# Editing a minibinder against a Streptomyces DUF3224 domain-containing protein

Target, a DUF3224 domain-containing protein from Streptomyces: MSDEVIGELRNTVNATRVVSVENDTVVLELSAAGTGQFLGQAVTDFGTHVSTRYLDGTESASAQIVITSESGQGQLVLVGSATGEVGAGGTVTFKGMVTARAPEGPFAELNGKALLGESVVDPDGIAVHHYRRY

Starting minibinder: MSAEIMRSALAIYEELWAEGGREEAILFAAKLLEVGEDDYEGAIEVLEDLLEADLSRRARRRVRRALREARRAERRARRRS

The predicted pose of the binder on its target:
Amino acid sequence: MSDEVIGELRNTVNATRVVSVENDTVVLELSAAGTGQFLGQAVTDFGTHVSTRYLDGTESASAQIVITSESGQGQLVLVGSATGEVGAGGTVTFKGMVTARAPEGPFAELNGKALLGESVVDPDGIAVHHYRRY
Amino acid sequence: MSAEIMRSALAIYEELWAEGGREEAILFAAKLLEVGEDDYEGAIEVLEDLLEADLSRRARRRVRRALREARRAERRARRRS
């Protein structure tokens, strides 16, 4: 496991939908978009996150994220899941793993690899994500 | 529902949860589930009802912010229609 952060995204939730509320379990769908860097290249990102929060305070989330180099020449797709923990002031910290798809272009070295992800999301929907090689 | 309103709704939900009001947070989410996408009046009613509850100062501030945003969005929608 590498300590090097190879990707950092700062994005904003731009849509939230309550999918269901059953048995004290809340499912939210969140759309987010932003910018950052991946493998030293400036990128934009957008994606969909689905969060399931249980009454006991545990949370699971899935994500599908499209990352595009700002030059327009590279694309990287991340798909994965994480567990979340609600902290003071409504900040949620997620830890999980994504698989990467980039069959060609500047992100191709990541194709088929797993990345460790850590995210901090504030209650205003601003999130910072850090990715490391697994 | 507009992105501004939904970001404020998320903030309220998270604040209620973090303050130990998990049942209140769940109830708020359930009420929002019943509000239609362009139903600004419905969203305003949910937020106004929430102000009647015993909220922390921080949660109350977030609800008032959401109400200002929802009322602004409603006025813009009326001008377009």

All structures here were computed, and every verdict on binding is a prediction drawn from a modelled interface, not a measurement.

## Helix 1 and its neighbours

The first mutant changed binder Met6 to Glu, and its predicted binding outperformed that of the template, the best design so far. Met6 had packed on target Thr16. Glu6 lay against target Ala15 and made a backbone-to-backbone hydrogen bond with Thr16, while binder Leu10 gained contact with target Val13 and Thr16. Since that bond used no side-chain atoms, the gain may have come from helix 1 settling differently against the strand. Glu6 was carried forward.

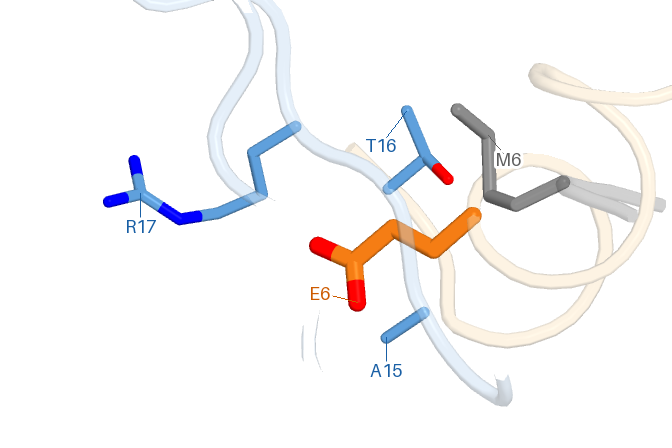
Met6 to Glu beside target Ala15, Thr16 and Arg17, with the old side chain gray, the new one orange and target residues blue. These views use one predicted model apiece and draw its polar contacts as dashes; some don't hold up in repeat predictions, and the text doesn't count them.

With Leu10 to Gln, Ala30 to Val and Leu33 to His, the binder was expected to grip far more loosely than the template. It found no reliable pose. Leu10 had rested on target Val13 and Thr16, Ala30 on Val21, and Leu33 on Val18 and Ser20. Putting polar groups into two largely greasy contacts was a plausible cause, though the edits could not be separated.

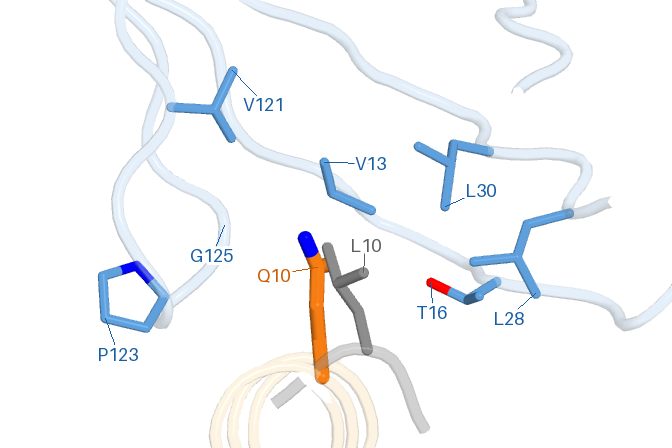
Leu10 to Gln, with target Val13, Thr16, Leu28 and Leu30.

For Glu14 to Trp, the verdict was much poorer predicted binding. Glu14 had formed a salt bridge with target Arg53 and touched Pro123. The indole spread over target Arg53, Val92, Val121, Asp122 and Pro123, but the bridge was gone, as was a hydrogen bond from binder Arg22 to the backbone of target Asp56. Broader packing apparently could not replace the charge pair.

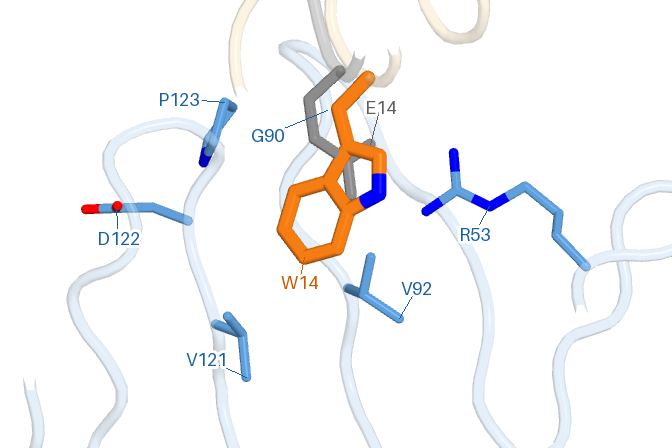
Glu14 to Trp, with target Arg53, Val92, Val121, Asp122 and Pro123.

The binder bearing Leu10 to Phe, Tyr13 to Ala and Ile26 to Leu was predicted to engage far less tightly than the template, and its placement was uncertain. Tyr13 had covered target Val26, Leu28 and Arg53, and Ile26 had met Asp24 and Val26. Losing the ring probably left a hollow, but the two reshaped side chains might also have fitted badly.

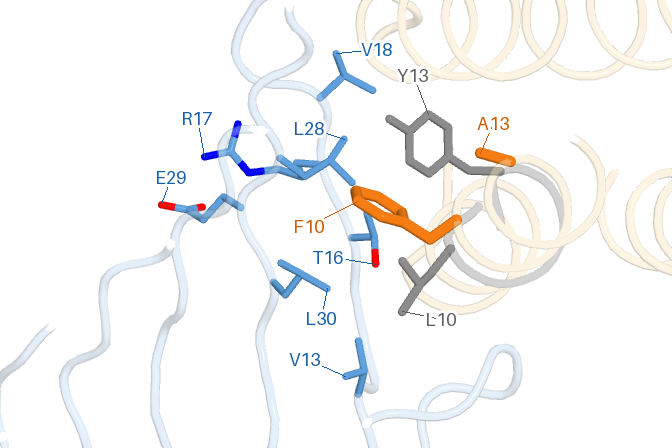
Leu10 to Phe and Tyr13 to Ala, laid onto the template's pose, near target Val13, Thr16, Leu28 and Leu30.

Following Glu6 to Asp, Arg7 to Glu and Ala9 to His, computed affinity fell steeply. Asp6 kept neither the Ala15 contact nor the backbone bond to target Thr16. Position 7 went from brushing target Asn14 to brushing Asp124, an acid near an acid, and His9 lost alanine's faint touch on Thr16. The start of the helix seemed to have loosened, with no single edit clearly responsible.

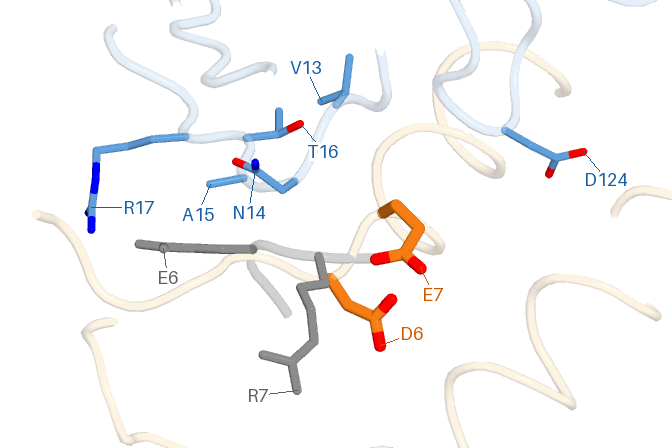
Glu6 to Asp and Arg7 to Glu, with target Asn14, Ala15, Thr16 and Asp124.

## Helix 2 and the surface around target Val26 and Leu55

The Ala29 to Met mutant fell far short of the template in predicted binding. Ala29 had tucked its methyl against target Val18 and Val26, whereas the mutant could not be placed with confidence. Methionine is also hydrophobic, so size was the likelier problem.

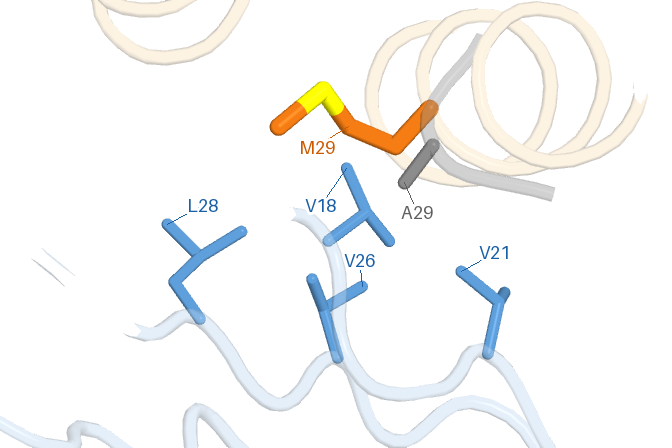
Ala29 to Met, with target Val18, Val21, Val26 and Leu28.

Once Trp17 to Tyr was made, the modelled grip was far looser than the template's. Trp17, on helix 1, had spanned target Arg53, Leu55, Gly57 and Val86. No dependable pose emerged with tyrosine, suggesting that a smaller, hydroxyl-bearing ring could not stand in for the broad indole.

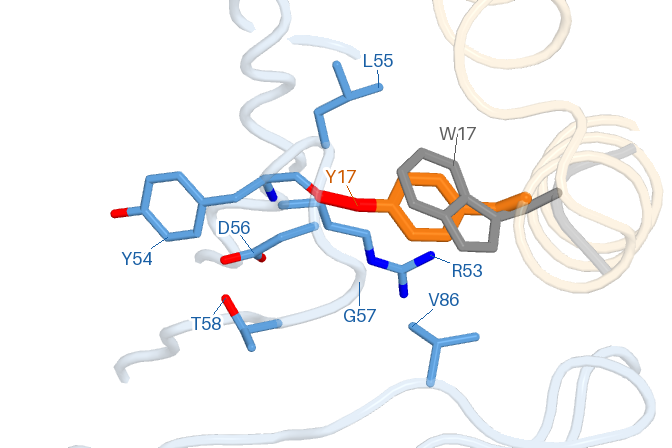
Trp17 to Tyr, with target Arg53, Leu55, Gly57 and Val86.

Together, Ala9 to Val, Leu33 to Phe and Arg62 to Glu gave much poorer predicted binding. The complex was too uncertain to read new contacts from. Ala9 had only grazed target Thr16, Leu33 had sat on Val18 and Ser20, and Arg62, on helix 4, had formed a salt bridge with Asp124. Reversing that charge could have brought repulsion, but this mutant did not isolate it.

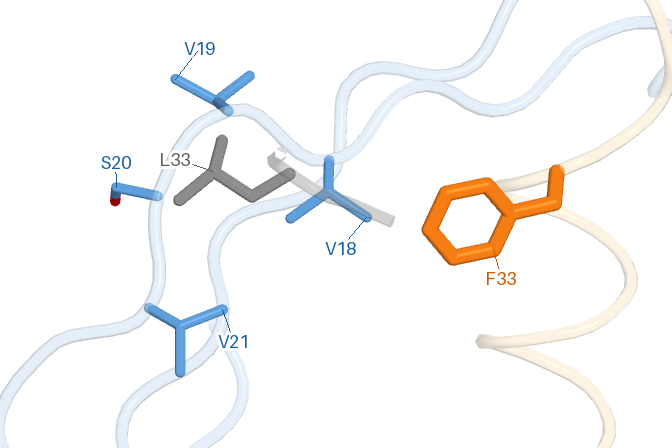
Leu33 to Phe, laid onto the template's pose, beside target Val18, Val19, Ser20 and Val21.

The binder carrying Ile26 to Met was predicted to engage less tightly than the template. Met26 kept target Asp24 and Val26 and reached Thr25 and Leu55 too. However, binder Ala29 came off Val26, and Glu6 lost its backbone bond to Thr16. The longer side chain may have gained local contacts by nudging the whole binder out of position.

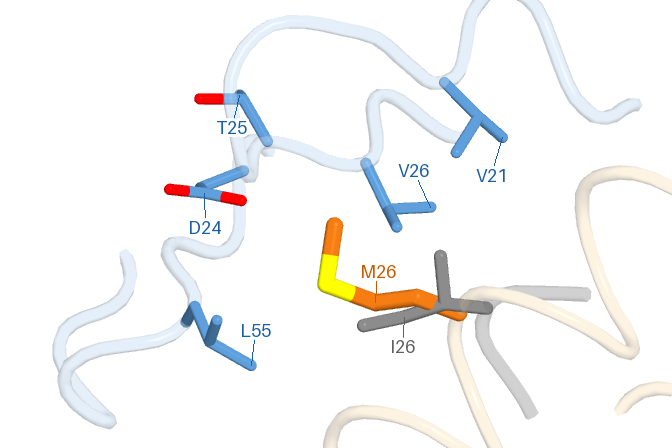
Ile26 to Met, with target Asp24, Thr25, Val26 and Leu55.

After Leu10 to Phe, Arg22 to Phe and Arg62 to Ile, predicted affinity dropped sharply. No convincing pose remained. The edits enlarged the side chain on target Val13 and Thr16, removed Arg22's hydrogen bonds to the Leu55 and Asp56 backbone, and took away the partner of Asp124. Any of these could have contributed.

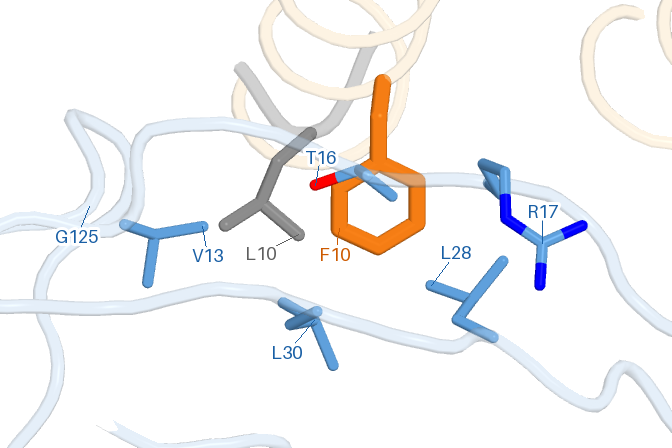
Leu10 to Phe, laid onto the template's pose, with target Val13, Thr16, Leu28 and Leu30.

## The helix 1 face from target Thr16 to Arg53

The mutant with Ala9 to Val alone surpassed the template in predicted binding. Where alanine had hardly reached target Thr16, valine packed against it, presumably closing a small gap with its extra methyl groups. This pointed to Leu33 to Phe, Arg62 to Glu or both as the trouble in the earlier mutant containing Val9. Val9 joined the template.

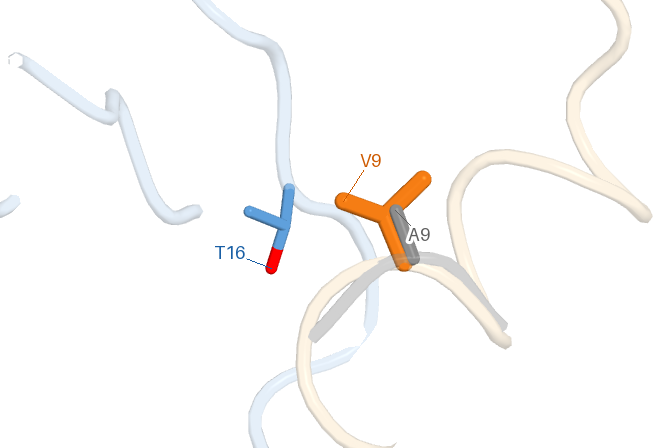
Ala9 to Val beside target Thr16.

With Glu6 to Met, Trp17 to Tyr and Gly42 to Arg, the binder was expected to hold on far more loosely than the template. Its position was unresolved. Glu6 had lain along target Ala15 and Thr16, while Gly42, on helix 3, had made no lasting target contact. The first edit undid an earlier gain, and the second had been very costly alone, so little could be learned about Arg42.

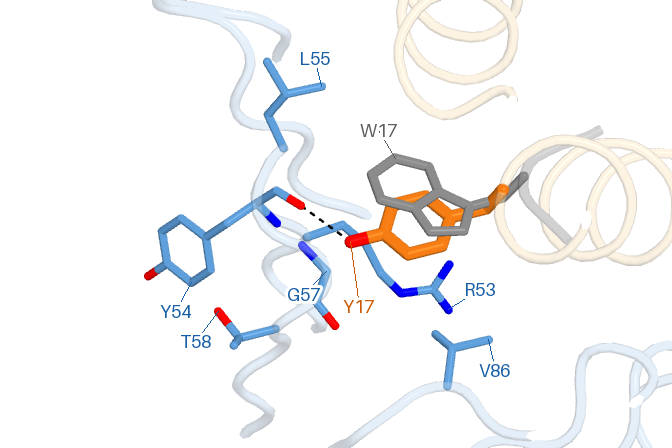
Trp17 to Tyr, with target Arg53, Tyr54, Leu55, Gly57 and Val86.

For Tyr13 to Phe, Leu16 to Ile and Arg22 to Ile, the result was improved predicted binding. Phe13 still covered target Val26, Leu28 and Arg53, so the hydroxyl seemed dispensable. Position 16 stayed off the target, and Ile22 only skimmed target Leu55, giving up arginine's hydrogen bond to its backbone. Binder Leu32 gained contact with target Val18, while Glu14 came close to the like-charged target Glu59. These mixed changes did not clearly explain the gain or single out an edit. All three were kept.

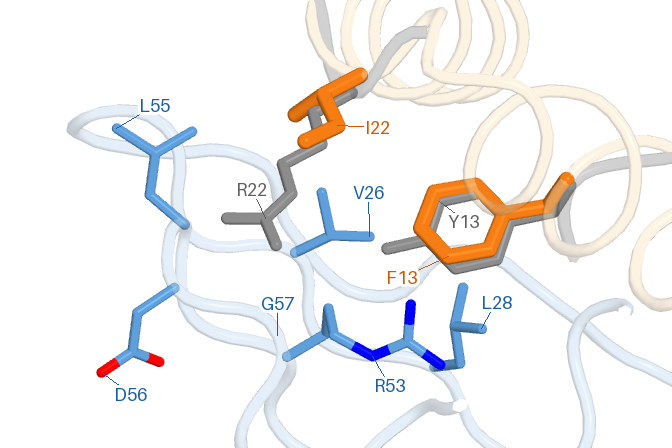
Tyr13 to Phe and Arg22 to Ile, with target Val26, Leu28, Arg53 and Leu55.

The binder bearing Val9 to Thr, Leu10 to Val and Ile26 to Ser was modelled as engaging far less tightly than the template. It had no trustworthy pose. Val9 had packed on target Thr16, Leu10 on Val13, Thr16 and by now Leu30, and Ile26 on Asp24 and Val26. Each replacement was smaller or more polar, probably eroding the hydrophobic face.

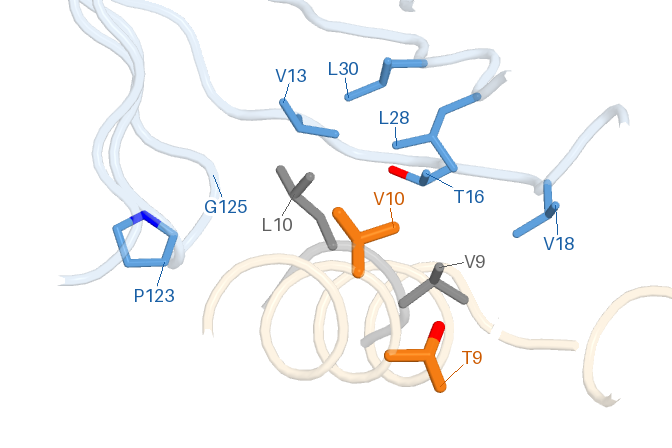
Val9 to Thr and Leu10 to Val, with target Val13, Thr16, Val18 and Leu30.

Following Glu14 to Leu, predicted affinity decreased greatly, and the model could not settle on a pose. Leucine removed the like charge near target Glu59, but also the salt bridge to Arg53. As with tryptophan, a nonpolar side chain seemed a poor substitute for the acid.

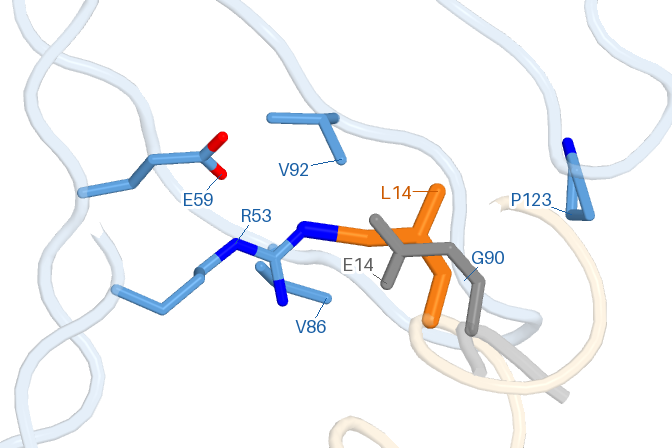
Glu14 to Leu, with target Arg53, Glu59, Val92 and Pro123.

## The valine-rich face of the target's sheet

The mutant combining Val9 to Lys, Ile26 to Gln and Leu32 to Ile lagged far behind the template in predicted binding. No firm pose was found. Charged or polar groups replaced the hydrocarbon on target Thr16 and Val26, and the side chain on Val18 changed shape. The cost of burying polar atoms was one possible reason, though the blame could not be divided.

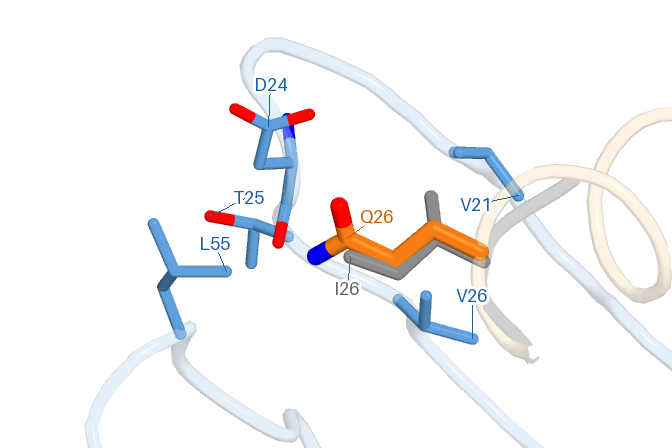
Ile26 to Gln, laid onto the template's pose, with target Asp24, Thr25, Val26 and Leu55.

Once Leu10 to Ile was made, the expected grip was far weaker than the template's. Leucine had fitted among target Val13, Thr16 and Leu30, but its isomer yielded no reliable complex. With size and greasiness unchanged, shape probably mattered: isoleucine branches nearer the backbone and suits a helix less well.

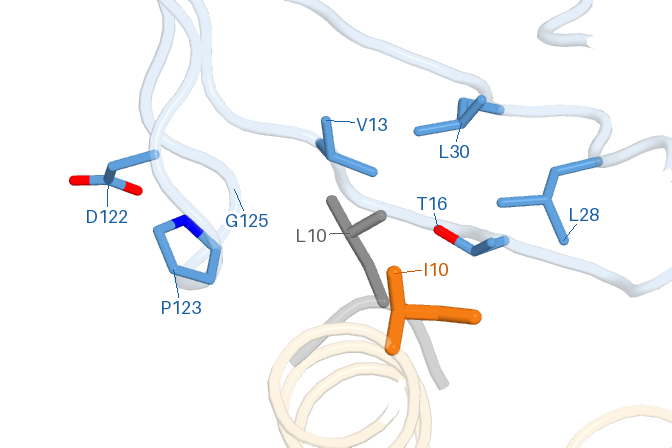
Leu10 to Ile, with target Val13, Thr16, Leu28 and Leu30.

Ala29 to Gln gave much poorer predicted binding, again without a well-defined pose. Alanine had sat against target Val18 and Val26. Since nonpolar methionine and polar glutamine both fared badly here, lack of room was the simplest inference.

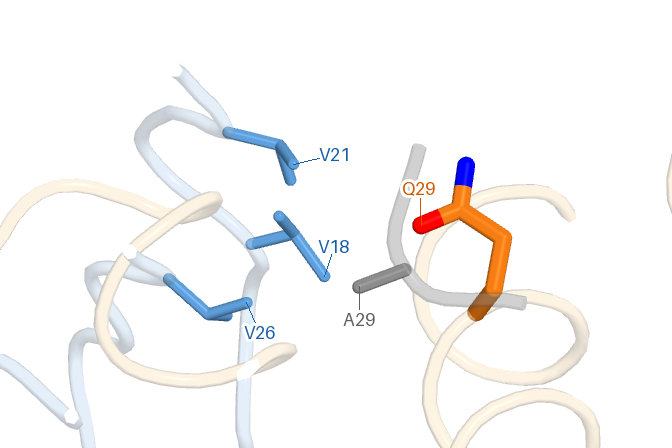
Ala29 to Gln, laid onto the template's pose, with target Val18, Val21 and Val26.

## What the target asks of a binder

The best design carried Met6 to Glu, Ala9 to Val, Tyr13 to Phe, Leu16 to Ile and Arg22 to Ile. It had a confidently modelled interface and was predicted to bind far better than the starting minibinder.

Final sequence: MSAEIERSVLAIFEEIWAEGGIEEAILFAAKLLEVGEDDYEGAIEVLEDLLEADLSRRARRRVRRALREARRAERRARRRS

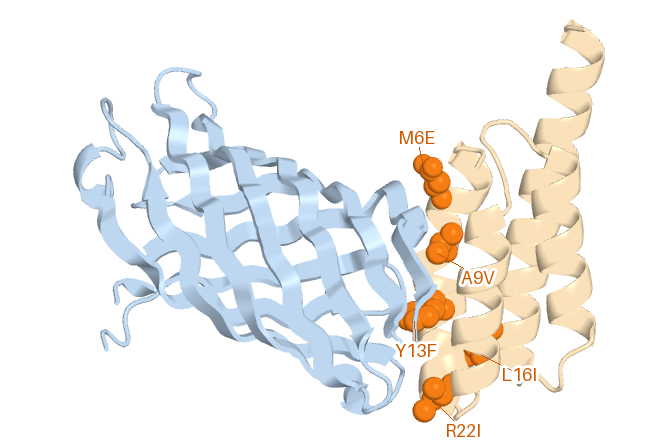
The final complex, with the target pale blue, the binder pale orange and side chains that differ from the start as orange spheres.

The predictions favored a closely fitted, mostly hydrophobic face on helices 1 and 2. Single edits gave the firmest preferences. On helix 1 these were Glu6 along target Ala15 to Arg17, Val9 on Thr16, Leu10 among Val13, Thr16 and Leu30, acidic Glu14 opposite Arg53, and the large Trp17 across Arg53, Leu55 and Val86. On helix 2 they were Ile26 on target Asp24 and Val26, and the small Ala29 against Val18 and Val26.

Combined edits gave weaker support for an aromatic ring at binder position 13, Ala30 on target Val21, Leu32 and Leu33 on Val18, and Arg62 paired with Asp124. The predictions argued against enlarging position 29, removing the charge at 14 and making the hydrophobic contacts polar. Even conservative swaps at 10, 17 and 26 were disfavored, and touching more target residues did not help when it came at the expense of a salt bridge or backbone hydrogen bond.